User: The target is an AsnC family protein from Paracoccus.

Target sequence: MRPVFVQFRCAPGKTYEVADAIYDREIVSELYSTSGDFDLLAKIYIPEDADVGHFLSEKLFDIPHISRTLTTMTFRAF

Starting antibody Fv: VH: DVQLQESGPSLVKPSQTLSLTCSVTGDSIRLGYWSWIRKFPGNRLEYMGYVGNPEDIAYNPSLKSRISITRDTSKNQYYLDLNSVTTEDTATYYCANRQGTYWGQGTLVTVSA VL: DIVLTQSPATLSVTPGNSVSLSCRASQSVGFGLHWYQQKSHESPRLLIKAISKRLSGIPSRFSGSGSGTDFTLSINSVETEDFGMYFCQQAGLRSSTFGGGTKLEIK

Predicted structure:
Amino acid sequence: MRPVFVQFRCAPGKTYEVADAIYDREIVSELYSTSGDFDLLAKIYIPEDADVGHFLSEKLFDIPHISRTLTTMTFRAF
Amino acid sequence: DVQLQESGPSLVKPSQTLSLTCSVTGDSIRLGYWSWIRKFPGNRLEYMGYVGNPEDIAYNPSLKSRISITRDTSKNQYYLDLNSVTTEDTATYYCANRQGTYWGQGTLVTVSA
Amino acid sequence: DIVLTQSPATLSVTPGNSVSLSCRASQSVGFGLHWYQQKSHESPRLLIKAISKRLSGIPSRFSGSGSGTDFTLSINSVETEDFGMYFCQQAGLRSSTFGGGTKLEIK
């Protein structure tokens, strides 16, 4: 299992609805509301044998009201 | 249909370690988040913590020095170890997914000399 | 630490009447406020998630409302199967606390 970080931009007024839908998927370790260009930041552990793009698309990206995502891969913890 | 079932001793002596097993059927525990909750006499509920994988564990701060939650994906089981128990740890122990939609039946553990 | 205070501790009601159960948080909790029912000798049952979202199979007489620190579970026209304990829960992904519960009993 390795962590990736996903930022979500949500439709106006929909951030809590999107956050609740992310909670329901039961794959998220941590979830925060954020300022700036994105509204949510999620920490997600992904199986090492999984395709990250496919895993996230299958598990998260069908949630309505997401207008943009940014996925940050990780390589080494310090 | 996801089902959870607690198993383990019903009686534990003070200062010993309480060890319980949650057996999960109907889905793999590999990707989910799996919790332990206990209910004291007098109907007070306490969230004890969860395990998702070894790096993704969280414990109630009040238990942090005594608790360990682990899993074995090959057996589709996860475990509670609570060290150095006292009579105040007497409770019904539940396993549940973190979302709270699936619960085991609960197992009463009495801590008594 | 967020403390959830439920009131009243016990609520006696005649079937057919409506009731409201209160849950007050020591600080604002966002949307992660849930309601459970627990009858004697049963496991807790999630009724309402995220303040107002009723789960599938939960009767429409149950509804949740509130924001910030003040939350309410409403039961319109209480039925005999509704008697038991009710708990609110504040749940983040990494931590959770429960209220002390309200016992709903026949008057």

Advisor: All structures and outcomes here are computed predictions, and none has been tested experimentally.

User: Numbering each chain sequentially, heavy-chain Arg98 in CDR-H3 forms a salt bridge with target Glu26 and a hydrogen bond to the Val28 backbone. What does R98Y do?

Advisor: The modelled interface deteriorates sharply, and no reliable binding pose emerges. Tyrosine lacks arginine's positive charge and flexible reach, so it probably cannot serve both the acid and the backbone.

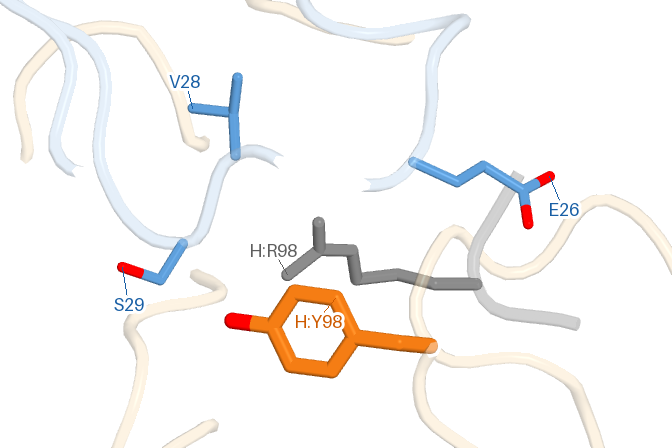
Heavy-chain R98Y near target Glu26, Val28 and Ser29, with the old side chain gray, the new one orange and target residues blue. Only one of the repeated predictions is pictured each time, with dashes for its possible hydrogen bonds; the text counts only contacts that most of the models share.

User: Heavy-chain Tyr33 in CDR-H1 lies along target Glu26 through Ser29 and hydrogen-bonds to the Ser29 backbone. What about Y33D?

Advisor: This causes a large deterioration, leaving the pose uncertain. Aspartate is likely too short to cover that stretch, and it brings negative charge near Glu26.

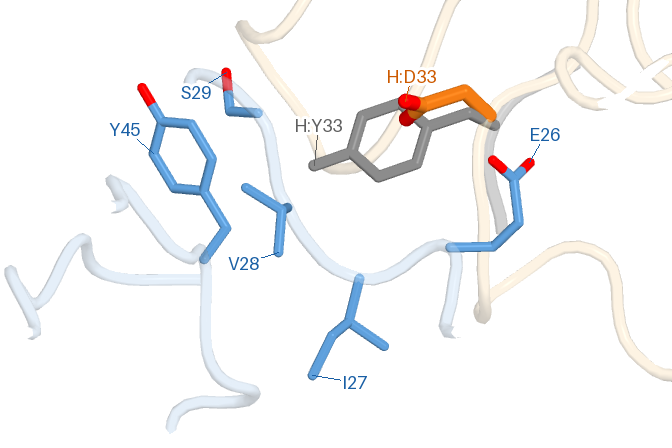
Heavy-chain Y33D, laid onto the template's pose, with target Glu26 through Ser29 and Tyr45.

User: Heavy-chain Gly52 in CDR-H2 has no consistent contact with the target. How does G52N fare?

Advisor: The modelled interface improves, and this design becomes the template. Asn52 only grazes target Met1 and Tyr45, while heavy-chain Asp56 stops packing against Ser29. These contacts hardly explain the gain; asparagine may help shape the loop.

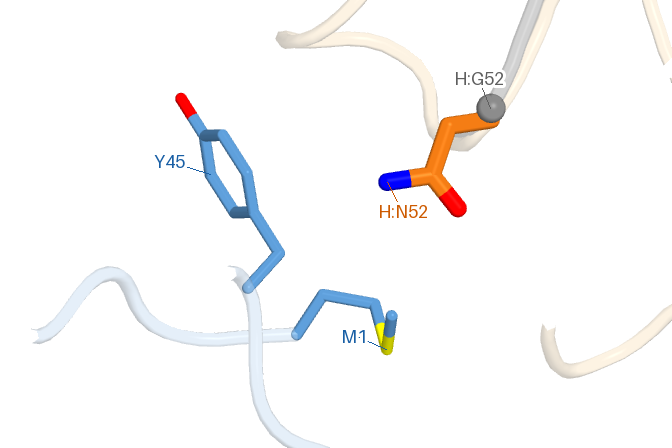
Heavy-chain G52N with target Met1 and Tyr45.

User: Light-chain Arg94 in CDR-L3 rests against target Glu30. What happens with R94G?

Advisor: The interface deteriorates, so Arg94 stays. Glycine makes no lasting contact, and neighbouring light-chain Leu93 trades target Tyr23 and Ser29 for Tyr32. The long, basic side chain probably complements Glu30, while glycine may loosen the loop.

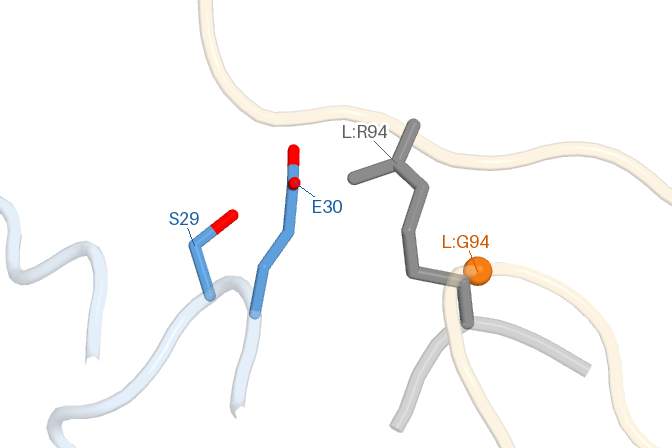
Light-chain R94G with target Ser29 and Glu30.

User: Next is heavy-chain E55R/R98N. Glu55 in CDR-H2 brushes target Tyr45, and Arg98 holds Glu26 and the Val28 backbone.

Advisor: The pair brings a severe deterioration, with no dependable pose. Losing Arg98 is a plausible cause, given the tyrosine result there, but this design cannot separate the two substitutions.

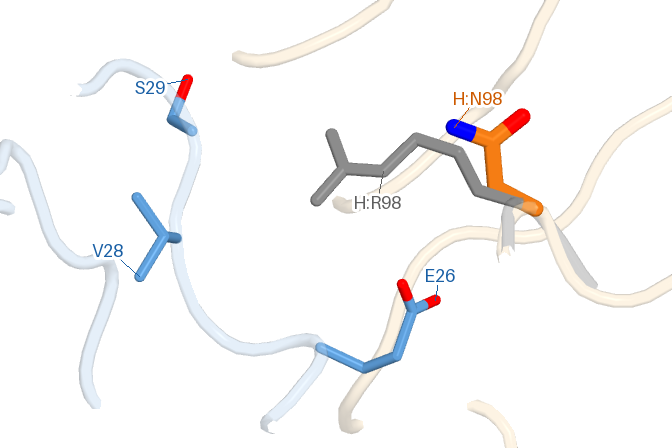
Heavy-chain R98N, laid onto the template's pose, with target Glu26, Val28 and Ser29.

User: And light-chain G30L/K49R? Gly30 in CDR-L1 has no stable contact, and framework Lys49 forms a salt bridge with target Asp24 in the template.

Advisor: Together they improve the modelled interface, and both enter the template. Leu30 packs against target Tyr16. Arg49 bridges to both Asp20 and Asp24, and heavy-chain Gln99 gains a hydrogen bond to the Asp24 backbone. Arginine's broad charged tip seems suited to acids one helical turn apart, and leucine adds nonpolar contact, though neither can take the credit alone.

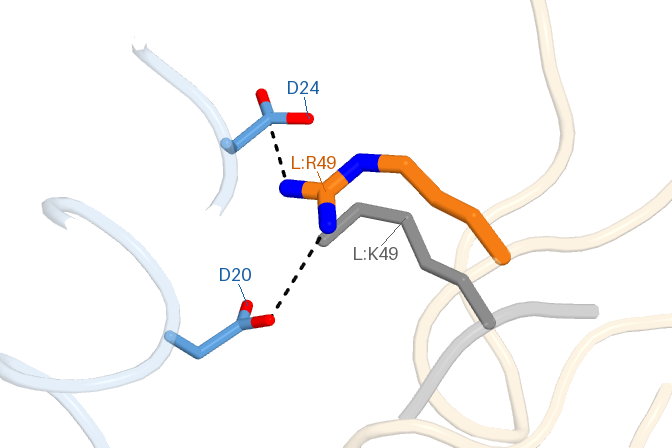
Light-chain K49R with target Asp20 and Asp24.

User: Light-chain Leu30 now sits against target Tyr16. What does L30K change?

Advisor: The interface deteriorates, and leucine is kept. Lysine still reaches Tyr16, but heavy-chain Tyr33 loses a hydrogen bond it makes to the Val28 backbone in the template. A branched, nonpolar side chain probably suits the aromatic ring better than a flexible, charged one.

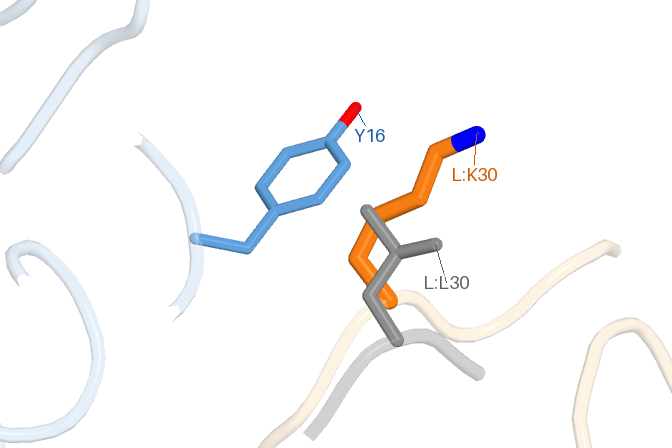
Light-chain L30K with target Tyr16.

User: Heavy-chain Gln99 in CDR-H3 hydrogen-bonds to the side chain and backbone of target Asp24, packs against Glu26 and bonds to it through its own backbone. What about Q99Y?

Advisor: The modelled interface is essentially unchanged, and the template keeps glutamine. Tyr99 still hydrogen-bonds to Asp24, retains the backbone bond to Glu26 and packs against both. Light-chain His34 gains a hydrogen bond to target Tyr23, while light-chain Arg49 loses its Asp20 bridge and its packing on Asp24. The gains and losses appear to cancel.

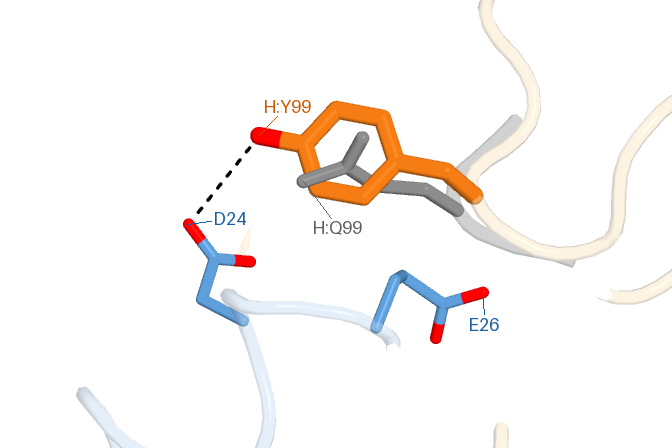
Heavy-chain Q99Y with target Asp24 and Glu26.

User: Light-chain Leu93 in CDR-L3 nestles among target Tyr23, Ser29, Glu30 and Leu31. How does L93Y do?

Advisor: A large deterioration follows. Tyr93 touches only Ser29 and Glu30, light-chain Phe31 loses target Tyr23, and heavy-chain Gln99 loses its hydrogen bonds to Asp24. The ring is probably too bulky for this niche between helix and strand, and so disturbs nearby contacts.

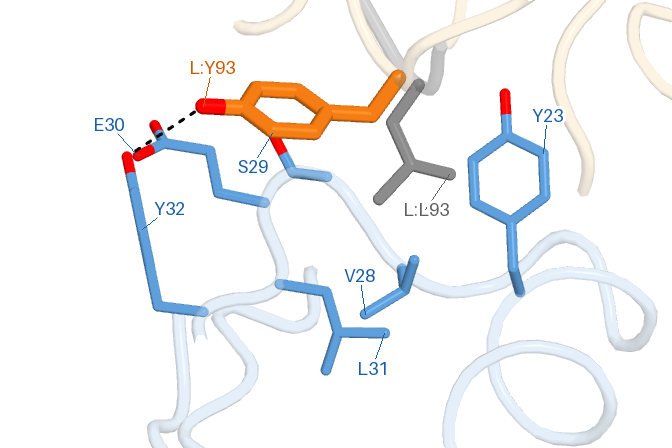
Light-chain L93Y with target Tyr23, Val28, Ser29, Glu30, Leu31 and Tyr32.

User: Light-chain Arg49 pairs with target Asp20 and Asp24. What is the effect of R49E?

Advisor: The interface deteriorates badly, and the prediction settles on no clear pose. A glutamate facing two aspartates likely turns attraction into repulsion.

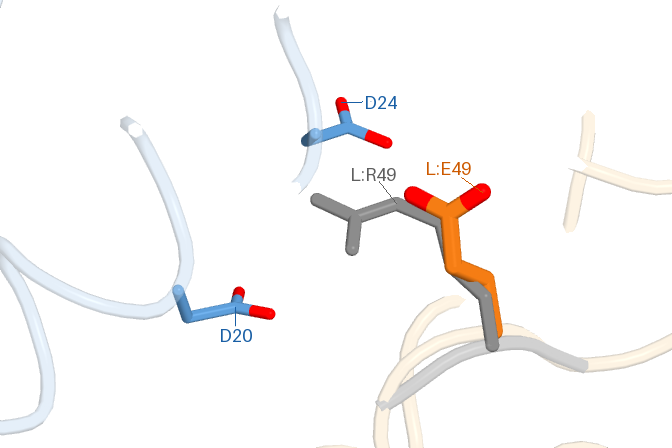
Light-chain R49E, laid onto the template's pose, with target Asp20 and Asp24.

User: Now take D56E/L30F, on the heavy and light chains respectively. Asp56 hydrogen-bonds to target Ser29 and lies against Tyr45, while Leu30 touches Tyr16.

Advisor: This design deteriorates markedly. Both new residues keep those contacts, but heavy-chain Tyr33 stops packing against Ser29, and the heavy-chain Glu55 backbone loses a hydrogen bond to Tyr45. Extra length or bulk may nudge the binder out of position, though either substitution could be responsible.

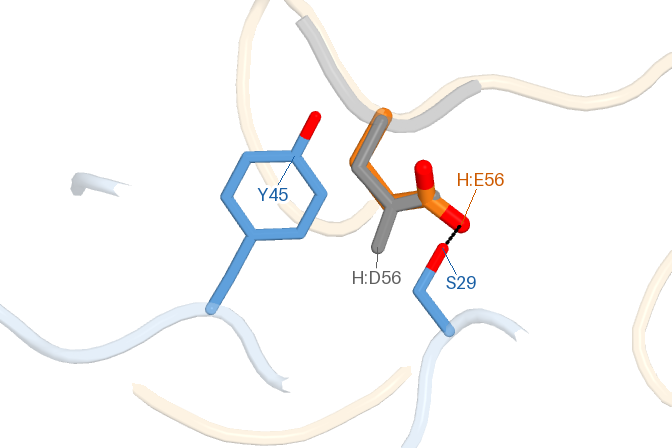
Heavy-chain D56E with target Ser29 and Tyr45.

User: Back at light-chain Arg49, with its salt bridges to target Asp20 and Asp24, what does R49H give?

Advisor: It gives a steep deterioration. His49 hydrogen-bonds to both aspartates but forms no salt bridge, and light-chain Phe31 loses target Tyr23. Histidine is shorter and mostly neutral, so together with the glutamate result this suggests the site needs a positive charge.

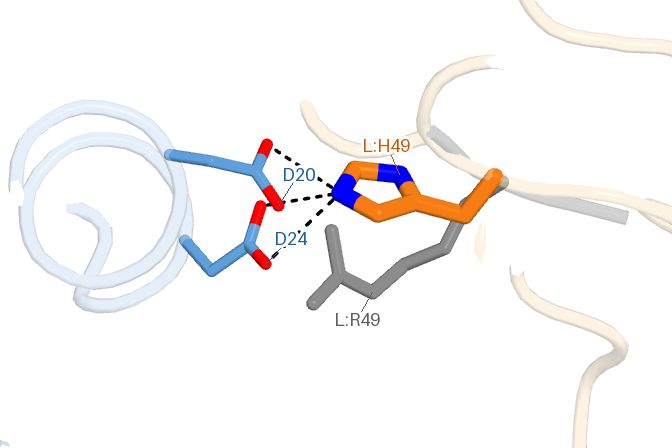
Light-chain R49H with target Asp20 and Asp24.

User: Heavy-chain Asn52 only skims target Tyr45. What happens with N52R?

Advisor: The modelled interface deteriorates greatly. Arg52 gains a hydrogen bond to the Tyr45 backbone, but heavy-chain Tyr33 no longer packs against Val28. The long side chain may crowd its neighbours, costing more than the new bond returns.

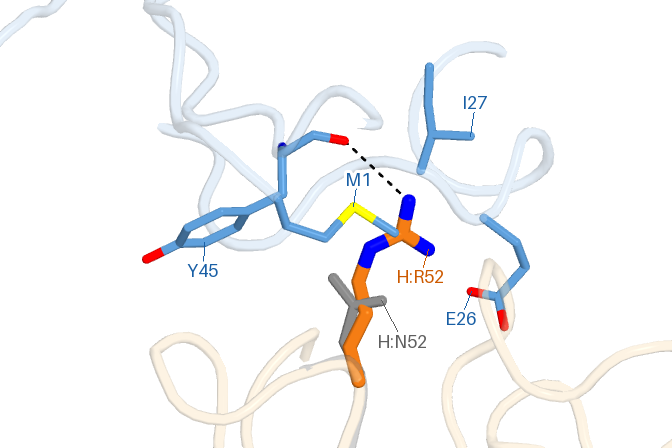
Heavy-chain N52R with target Met1, Glu26, Ile27 and Tyr45.

User: Heavy-chain Tyr50 in CDR-H2 makes marginal contact with target Ser29. What about Y50F?

Advisor: The interface improves, and Phe50 joins the template. It has no persistent target contact, and heavy-chain Tyr33 loses its hydrogen bond to the Val28 backbone, so the contacts do not account for the gain. Perhaps the hydroxyl was poorly satisfied there.

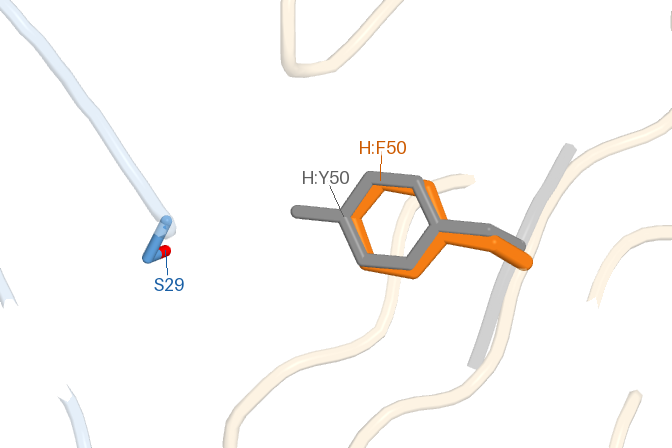
Heavy-chain Y50F with target Ser29.

User: Consider heavy-chain N52I/E55M. Asn52 lightly touches target Tyr45, and Glu55 hydrogen-bonds to it through its own backbone.

Advisor: The modelled interface suffers a large deterioration. Both new residues merely graze Tyr45, and the backbone hydrogen bond disappears. Making these polar positions hydrophobic may reshape the loop, but their separate effects are unknown.

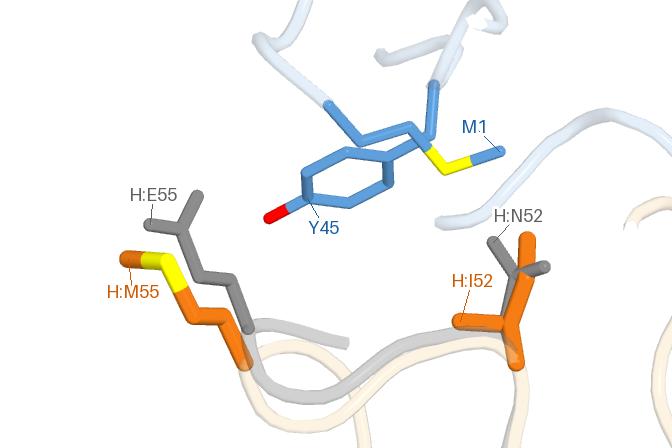
Heavy-chain N52I/E55M with target Met1 and Tyr45.

User: Heavy-chain Arg98 still holds target Glu26 and the Val28 backbone. How does R98Y fare on the current template?

Advisor: Again the interface deteriorates sharply. This time there is a pose, with Tyr98 scarcely reaching Glu26. Heavy-chain Tyr33 loses its packing against Ser29, heavy-chain Glu55 its bond to Tyr45, and light-chain Arg94 its contact with Glu30. Arg98 appears to anchor the surrounding loops on the target.

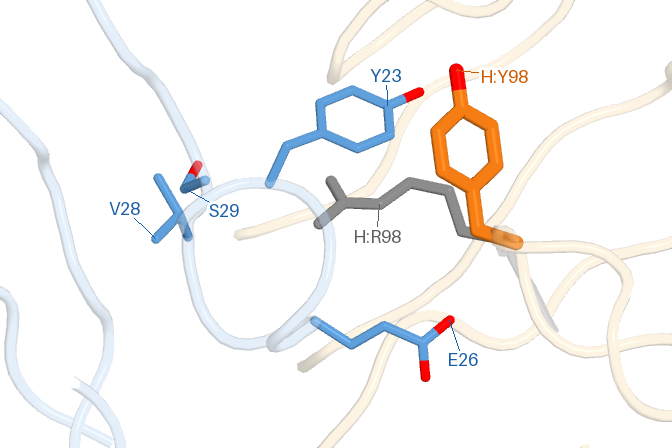
Heavy-chain R98Y with target Tyr23, Glu26, Val28 and Ser29.

User: Which design is best overall?

Advisor: It is the template carrying heavy-chain Y50F/G52N and light-chain G30L/K49R. Its modelled interface is greatly improved over the start and is predicted with confidence.

Final sequence: VH: DVQLQESGPSLVKPSQTLSLTCSVTGDSIRLGYWSWIRKFPGNRLEYMGFVNNPEDIAYNPSLKSRISITRDTSKNQYYLDLNSVTTEDTATYYCANRQGTYWGQGTLVTVSA VL: DIVLTQSPATLSVTPGNSVSLSCRASQSVLFGLHWYQQKSHESPRLLIRAISKRLSGIPSRFSGSGSGTDFTLSINSVETEDFGMYFCQQAGLRSSTFGGGTKLEIK

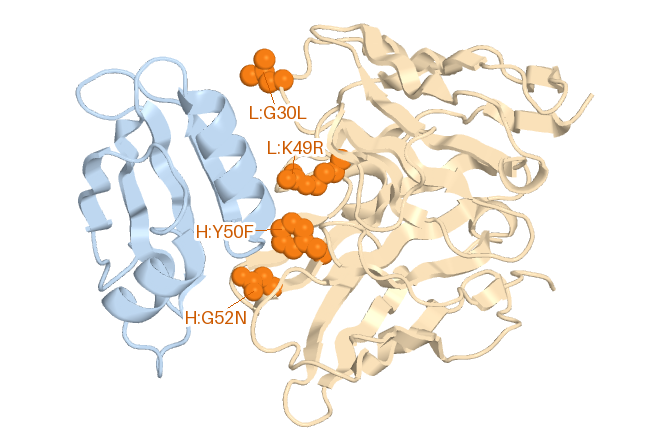
The final complex, with the target pale blue, the binder pale orange and side chains that differ from the start as orange spheres.

User: What does this target want from a binder?

Advisor: The predictions favor positive charges facing its acidic residues: heavy-chain Arg98 at Glu26, light-chain Arg49 at Asp20 and Asp24, and light-chain Arg94 beside Glu30. Heavy-chain Arg30 and light-chain Lys53 also form salt bridges, with Asp49 and Asp20, but are never varied.

They also favor well-fitted packing, with aromatic heavy-chain Tyr33 along target Glu26 through Ser29, light-chain Leu93 between Tyr23 and Leu31, and light-chain Leu30 against Tyr16. Heavy-chain position 99 accepts glutamine or tyrosine, both able to hydrogen-bond to Asp24. In CDR-H2, the preference is for Phe50 and a small, polar Asn52, although neither makes much direct contact.

The predictions argue against removing or reversing the charges of those tested arginines, putting aspartate at heavy-chain 33, placing lysine at light-chain 30, or adding bulk at light-chain 93 or heavy-chain 52. A new hydrogen bond is no guarantee of improvement when neighbouring contacts are lost.